Substitutions in a nanobody modelled against a Bacteroidota NADAR family protein

Target, a NADAR family protein from Bacteroidota (possibly a single domain): MSIWFKKVKEEYGWMGNMAPYPIKFDGKVWLTSEALFQGMRYDVVGIKEIIRSEKSPMGAKMKAKKFKDQMVVVPMSAEDVENMRKCVRMKFDQHPELKKELMKTKGVFIYEDIGNRNGERHKFWGAKKISENEGDGQNMMGKILMELRDEYLME

Starting nanobody (VHH), numbered sequentially along the chain: QVQLVESGGGLVQAGGSLRLSCAASGYTDSIDVYGWFRQAPGKEREGVAAMNEATGRTLYADSVKGRFTISRDKGKNTVYLQMDSLKPEDTATYYCAADEKDSESFPDYHWGQGTQVTVSS

Predicted starting complex, target first:
Amino acid sequence: MSIWFKKVKEEYGWMGNMAPYPIKFDGKVWLTSEALFQGMRYDVVGIKEIIRSEKSPMGAKMKAKKFKDQMVVVPMSAEDVENMRKCVRMKFDQHPELKKELMKTKGVFIYEDIGNRNGERHKFWGAKKISENEGDGQNMMGKILMELRDEYLME
Amino acid sequence: QVQLVESGGGLVQAGGSLRLSCAASGYTDSIDVYGWFRQAPGKEREGVAAMNEATGRTLYADSVKGRFTISRDKGKNTVYLQMDSLKPEDTATYYCAADEKDSESFPDYHWGQGTQVTVSS
């Protein structure tokens, strides 16, 4: 049995970066891990603040895209993935109810469901569902969540 | 529609050099960033270099800084990746990618088919 998370409102929506679980980082509050992740791709404080001030995670993502010529991280690089690991860890460390729910998934494979999207960019972070236990994609989000879960279980 | 075709891959000994080419065609005026990605067998695809089309600004993954150089010949509509001081861990399929200015209308990159680079010890 595998978990496929997708929409915020669905059973496992709390696993996703669009879920409204604020993160405190460097004296500031970021409304979602998506917003924080996008902010970590920039050095310029003004750009970080524009991204952080967006009311929604989709708004933060769209605003970040307007500044992509000023990114300091190559997308999908090892550095980009490490930034995602940090954002996800902070989310779960700062929301103990989510940490407990993640630990309950012990032994279950986790996929980020990319739905009808089909590009390699989307397949890097998630997977296209082939069957209940098989996905087409690198599923880096699912891997990051399972890594974090396994670390928590060993504490 | 934008099309990207990579070439220039091959077998090279450690310490050697290769130059990859990526010929871009179609409606390329809408592209604002070109990049190179790589994927080794059994590993995730990773970004290694990017270049802003308008400013020429370049950015590199830490693993390739000082060894790889992305560049562009606007006259030939071609993007290059000069790879120097190659190591066995650089062995991968290398993909050219292009990002549209309008990310809302074009949410994915345009991707080439990939070219194989194999670095022997």

All structures were computed, and each effect reported here reflects how a predicted interface was rated, not a measurement.

(1) E100T, K101D and P107D, made together in CDR3 of the starting nanobody, were predicted to destabilize the complex greatly. The backbones of Glu100 and Pro107 had hydrogen-bonded to target Lys68 and Arg121, respectively, while Lys101 had no consistent partner. The variant could not be placed reliably on the target, and the effect could not be assigned to any one substitution.

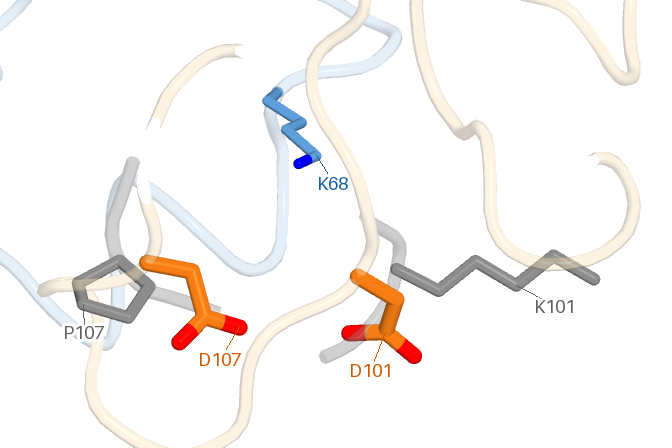
P107D and K101D near target Lys68, with old side chains in gray, new ones in orange and target residues in blue. Only one of the repeated predictions is pictured each time, with dashes for its possible hydrogen bonds; the text counts only contacts that most of the models share.

(2) L59F, in CDR2, was predicted to be strongly destabilizing. Leu59 had rested against a hydrophobic stretch of target loop comprising Met71, Val72, Val73 and Val74. Phenylalanine is also hydrophobic, but no dependable binding mode emerged, suggesting that its larger, rigid ring fitted this surface poorly.

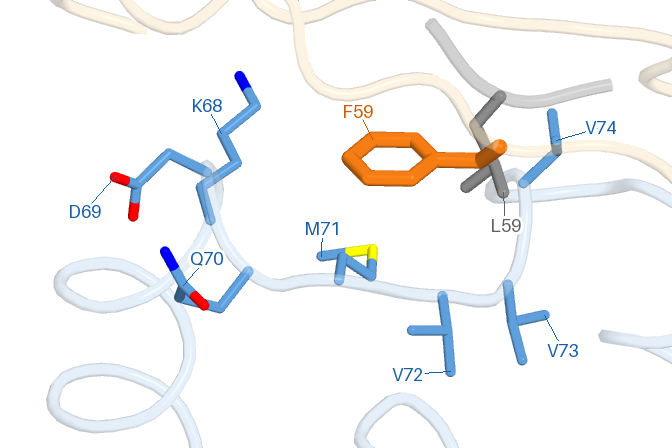
L59F beside target residues Lys68 to Val74.

(3) For R57V, also in CDR2, the prediction was a large loss of stability. Arg57 had hydrogen-bonded to the backbone of target Asp69 and Met71 and lain against Gln70. The variant's position was uncertain, probably because a short valine side chain has neither the reach nor the donor groups to engage these backbone carbonyls.

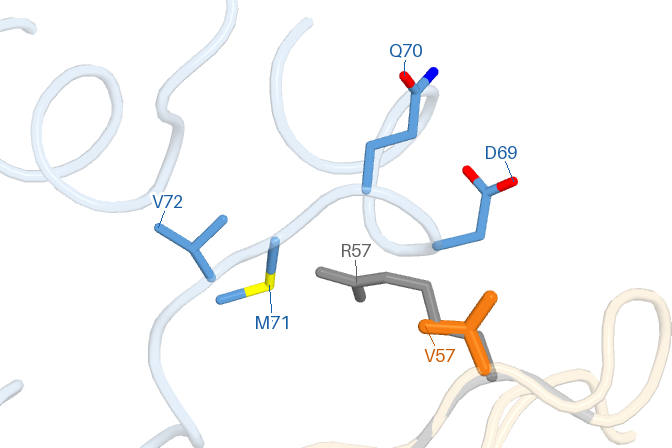
R57V in superposed models, with target Asp69, Gln70, Met71 and Val72.

(4) D108E, in CDR3, was predicted to destabilize the complex. Asp108 had sat against target Gly119 and hydrogen-bonded to the backbone of Glu120 and Arg121, where a loop gives way to a helix. Glutamate preserved the charge but yielded no reliable model of the complex, so the length of the side chain appeared to matter.

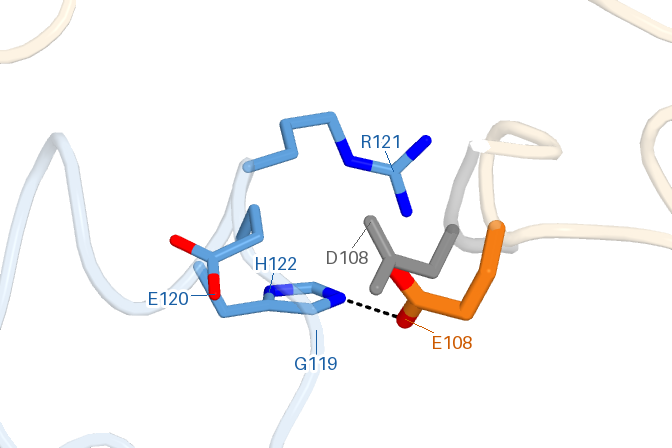
D108E beside target Gly119, Glu120, Arg121 and His122.

(5) Combining L59R with D108R was predicted to cause severe destabilization, and the variant's orientation remained unresolved. The first substitution put a charge where leucine had met the target's Met71–Val74 stretch. The second replaced a short hydrogen-bond acceptor with a long, positive donor near target Arg121. Either could have been responsible, and the starting design remained the current lead.

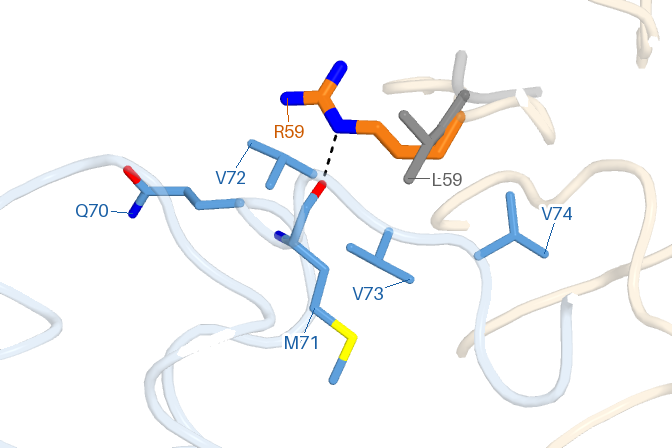
L59R beside target residues Gln70 to Val74.

(6) P107A, in CDR3, was predicted to stabilize the complex greatly. Alanine kept the backbone hydrogen bond that proline had made to target Arg121. Elsewhere in the nanobody, Ser103 gained side-chain and backbone hydrogen bonds to target Lys65, and Phe106 reached target Met58, although Asp99 lost its salt bridge to Arg121. Removing the proline ring plausibly freed CDR3 to settle against the helix bearing Lys65. This variant became the current lead.

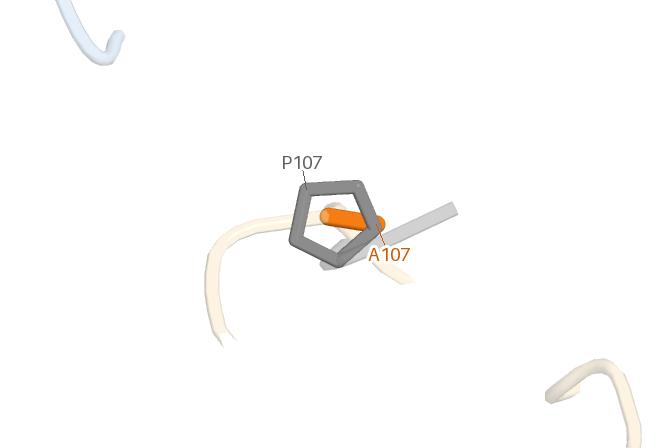
P107A, with no target residue near enough to be shown.

(7) L59I in CDR2 and S105A in CDR3 together brought a predicted gain in stability. In the current lead, Leu59 had contacted target Val72, Val73 and Val74, whereas Ile59 contacted Met71, Val72 and Val74. Ser105 had only grazed the target, but Ala105 rested against its Met62. The nanobody's Ser103 lost its backbone bond to Lys65. Better nonpolar fit at either site could have explained the gain, and both substitutions were carried forward.

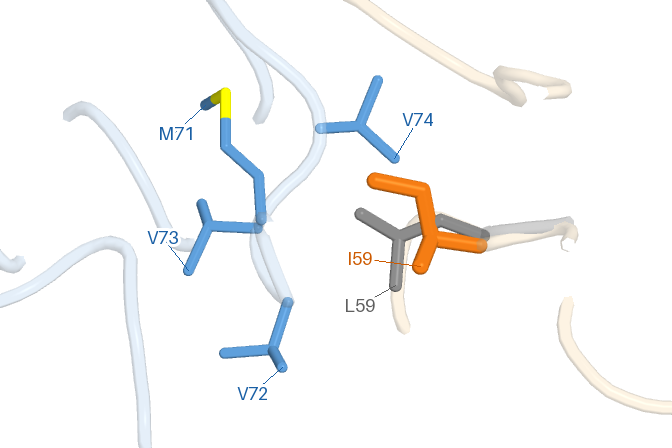
L59I beside target Met71, Val72, Val73 and Val74.

(8) R57V, retested in the current lead, was again predicted to destabilize the complex greatly. Arg57 had still been bonded to the backbone of target Asp69 and Met71 and in contact with Gln70, and the valine variant found no trustworthy placement. The intervening improvements had evidently not made this arginine dispensable.

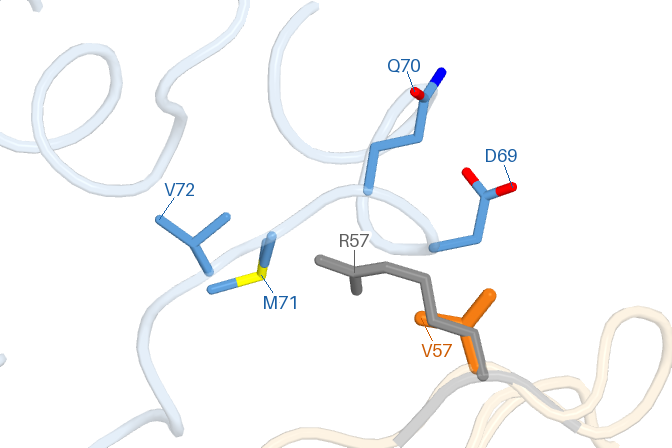
Superposed models of R57V next to target residues Asp69 to Val72.

(9) F106N, in CDR3, was predicted to leave stability essentially unchanged. Phe106 had lain against target Met58, Lys61 and Arg117. Asparagine gave up this packing but hydrogen-bonded to Lys61 and preserved the backbone bond to target His122. The polar interaction seemed to offset the lost ring, and the current lead was retained.

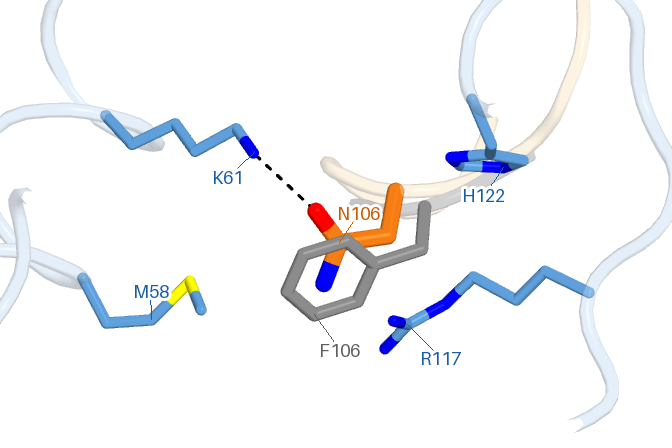
F106N among target Met58, Lys61, Arg117 and His122.

(10) N52F and A54K in CDR2, accompanied by F106N, were predicted to stabilize the complex. Asn52 had touched target Asp69, and Phe52 extended this contact to Lys68, whose long aliphatic stem can suit an aromatic ring. Neither alanine nor lysine at position 54 engaged the target consistently. Asn106 bonded to target Lys61 and His122 as before and also touched Arg117, while Ser103 recovered its backbone bond to target Lys65. Since F106N alone had been neutral, Phe52 was a plausible contributor, but it was never tested separately. All three substitutions entered the current lead.

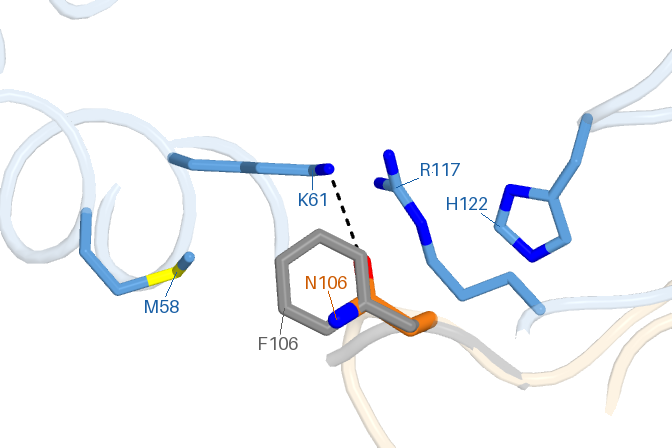
F106N with target Met58, Lys61, Arg117 and His122.

(11) With I59V in CDR2 and Y109D in CDR3, the complex was predicted to be much less stable. Val59 kept isoleucine's contacts with target Val72 and Val74 and added Val73. Tyr109 had rested on target Arg121, whereas Asp109 lay along Gly119–Arg121 and bonded to the backbone of Glu120 and Arg121, the site used by the nanobody's Asp108. Framework Arg45 left target Met76 and Glu120, forming a backbone bond to Gln138, and Glu100 lost its bond to target Lys68. This wider rearrangement may have outweighed the new contacts, though neither substitution was isolated.

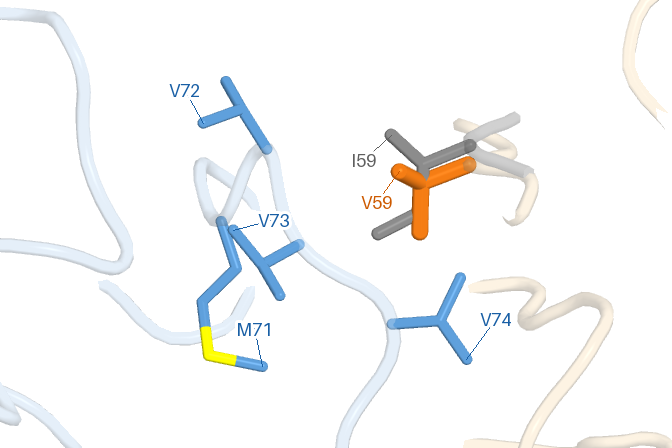
I59V beside target residues Met71 to Val74.

(12) N106K and D108W, both in CDR3, were predicted to destabilize the complex severely. Lys106 lost asparagine's contacts with target Lys61, Arg117 and His122, and formed a salt bridge with target Glu34 while lying near the like-charged Lys61. Trp108 touched target Pro75 in place of the aspartate's site at Gly119–Arg121. The nanobody's Glu104 gained a salt bridge to Lys61, but Ser103 lost its side-chain bond to Lys65, and Arg45 again left Met76 and Glu120. The new ion pairs apparently could not compensate for the altered binding arrangement.

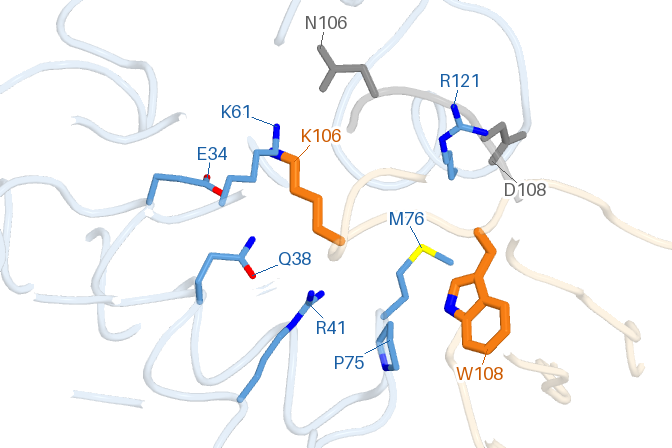
N106K and D108W in superposed models, with target residues including Glu34, Lys61, Pro75 and Arg121.

(13) D108T alone produced a large predicted destabilization. Threonine remained against target Gly119 but lacked the hydrogen bonds to the Glu120 and Arg121 backbone. The nanobody's Asp99 regained its salt bridge to Arg121, yet Arg45 lost Met76 and Glu120, and Glu100 lost Lys68. Together with D108E, this suggested that the site needed both a carboxylate and the short reach of aspartate.

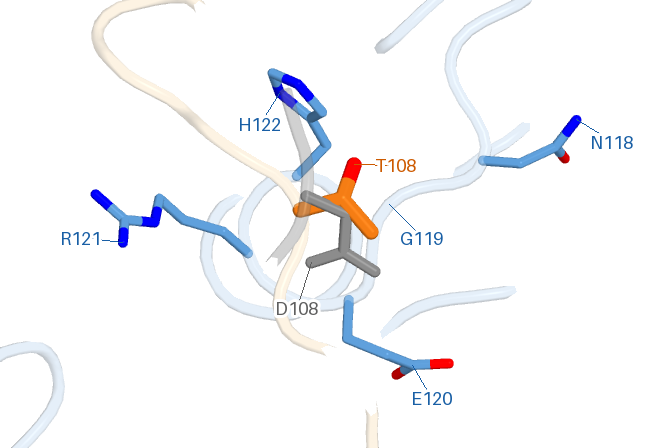
D108T beside target residues Asn118 to His122.

(14) The CDR3 pair S103E and D108S was predicted to be destabilizing. Ser103 had hydrogen-bonded to target Lys65, but Glu103 found no lasting partner despite its complementary charge. Ser108 only brushed target Gly119 and did not reproduce the aspartate's bonds to the target backbone. The nanobody's Arg45 and Glu100 lost the same contacts as with D108T. The contacts did not explain why this variant suffered less than that one.

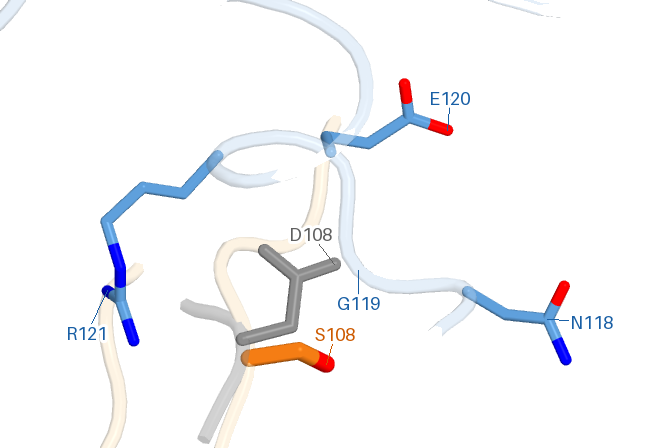
D108S beside target Asn118, Gly119, Glu120 and Arg121.

(15) S103R, E104D and D108Y, all in CDR3, were together predicted to lower stability. Arg103 abandoned serine's bonds to target Lys65 and lay near the like-charged target Arg121. Asp104 formed a salt bridge with target Lys61, whereas Glu104 had scarcely reached Lys65. Like tryptophan, Tyr108 contacted target Pro75 and lost the bonds to Glu120 and Arg121, and the nanobody's Arg45 again left Met76 and Glu120. Lost hydrogen bonds and charge repulsion probably outweighed the salt bridge.

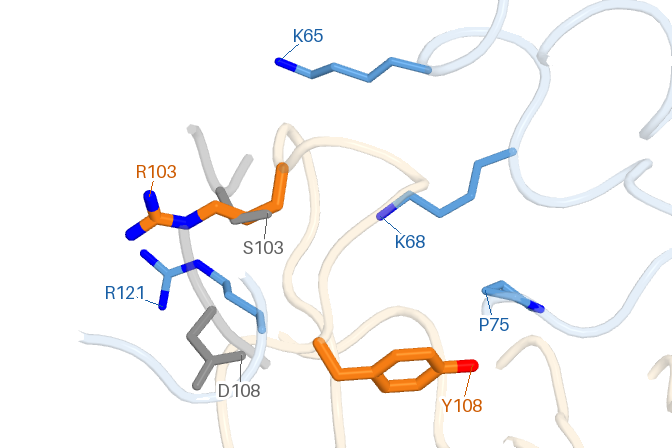
D108Y and S103R in superposed models, with target Lys65, Lys68, Pro75 and Arg121.

The best design was variant 10, which carried N52F, A54K, L59I, S105A, F106N and P107A. Its interface was modelled with confidence, and it was predicted to form a much more stable complex than the starting nanobody.

Final sequence: QVQLVESGGGLVQAGGSLRLSCAASGYTDSIDVYGWFRQAPGKEREGVAAMFEKTGRTIYADSVKGRFTISRDKGKNTVYLQMDSLKPEDTATYYCAADEKDSEANADYHWGQGTQVTVSS

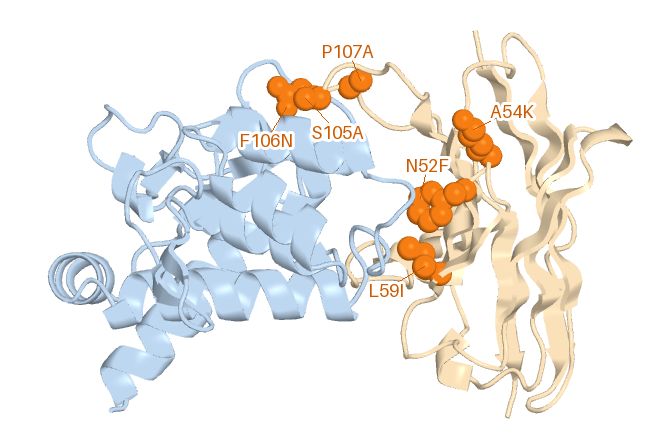
The whole final complex, with the target in pale blue, the nanobody in pale orange and side chains that differ from the start as orange spheres.

Overall, the predictions favored a nanobody that hydrogen-bonded to the target's exposed backbone through Arg57, at Asp69 and Met71, and through Asp108, at Glu120 and Arg121. Every variant that replaced either residue was predicted to be less stable, even with glutamate at position 108. Nanobody position 59 suited a medium-sized aliphatic side chain, leucine or isoleucine, against the target's Val72–Val74 stretch. Phenylalanine was disfavored there, as were combinations containing arginine or valine.

Within CDR3, alanine was strongly preferred to proline at position 107, and position 106 accepted phenylalanine or asparagine. The best design also had Ser103 bonded to target Lys65, Ala105 and Tyr109 at target Arg121, and Phe52 of CDR2 against target Lys68, although their individual contributions were not established. Untested contacts completed the interface: nanobody Asp32 and Asp99 paired with target Lys68, and framework Glu44 with target Lys143, while Phe37, Arg45 and Gly47 met target Met76. The predictions argued against trading the hydrogen bonds of Arg57 or Asp108 for added bulk or new salt bridges, and against changes that drew Arg45 away from target Met76 and Glu120.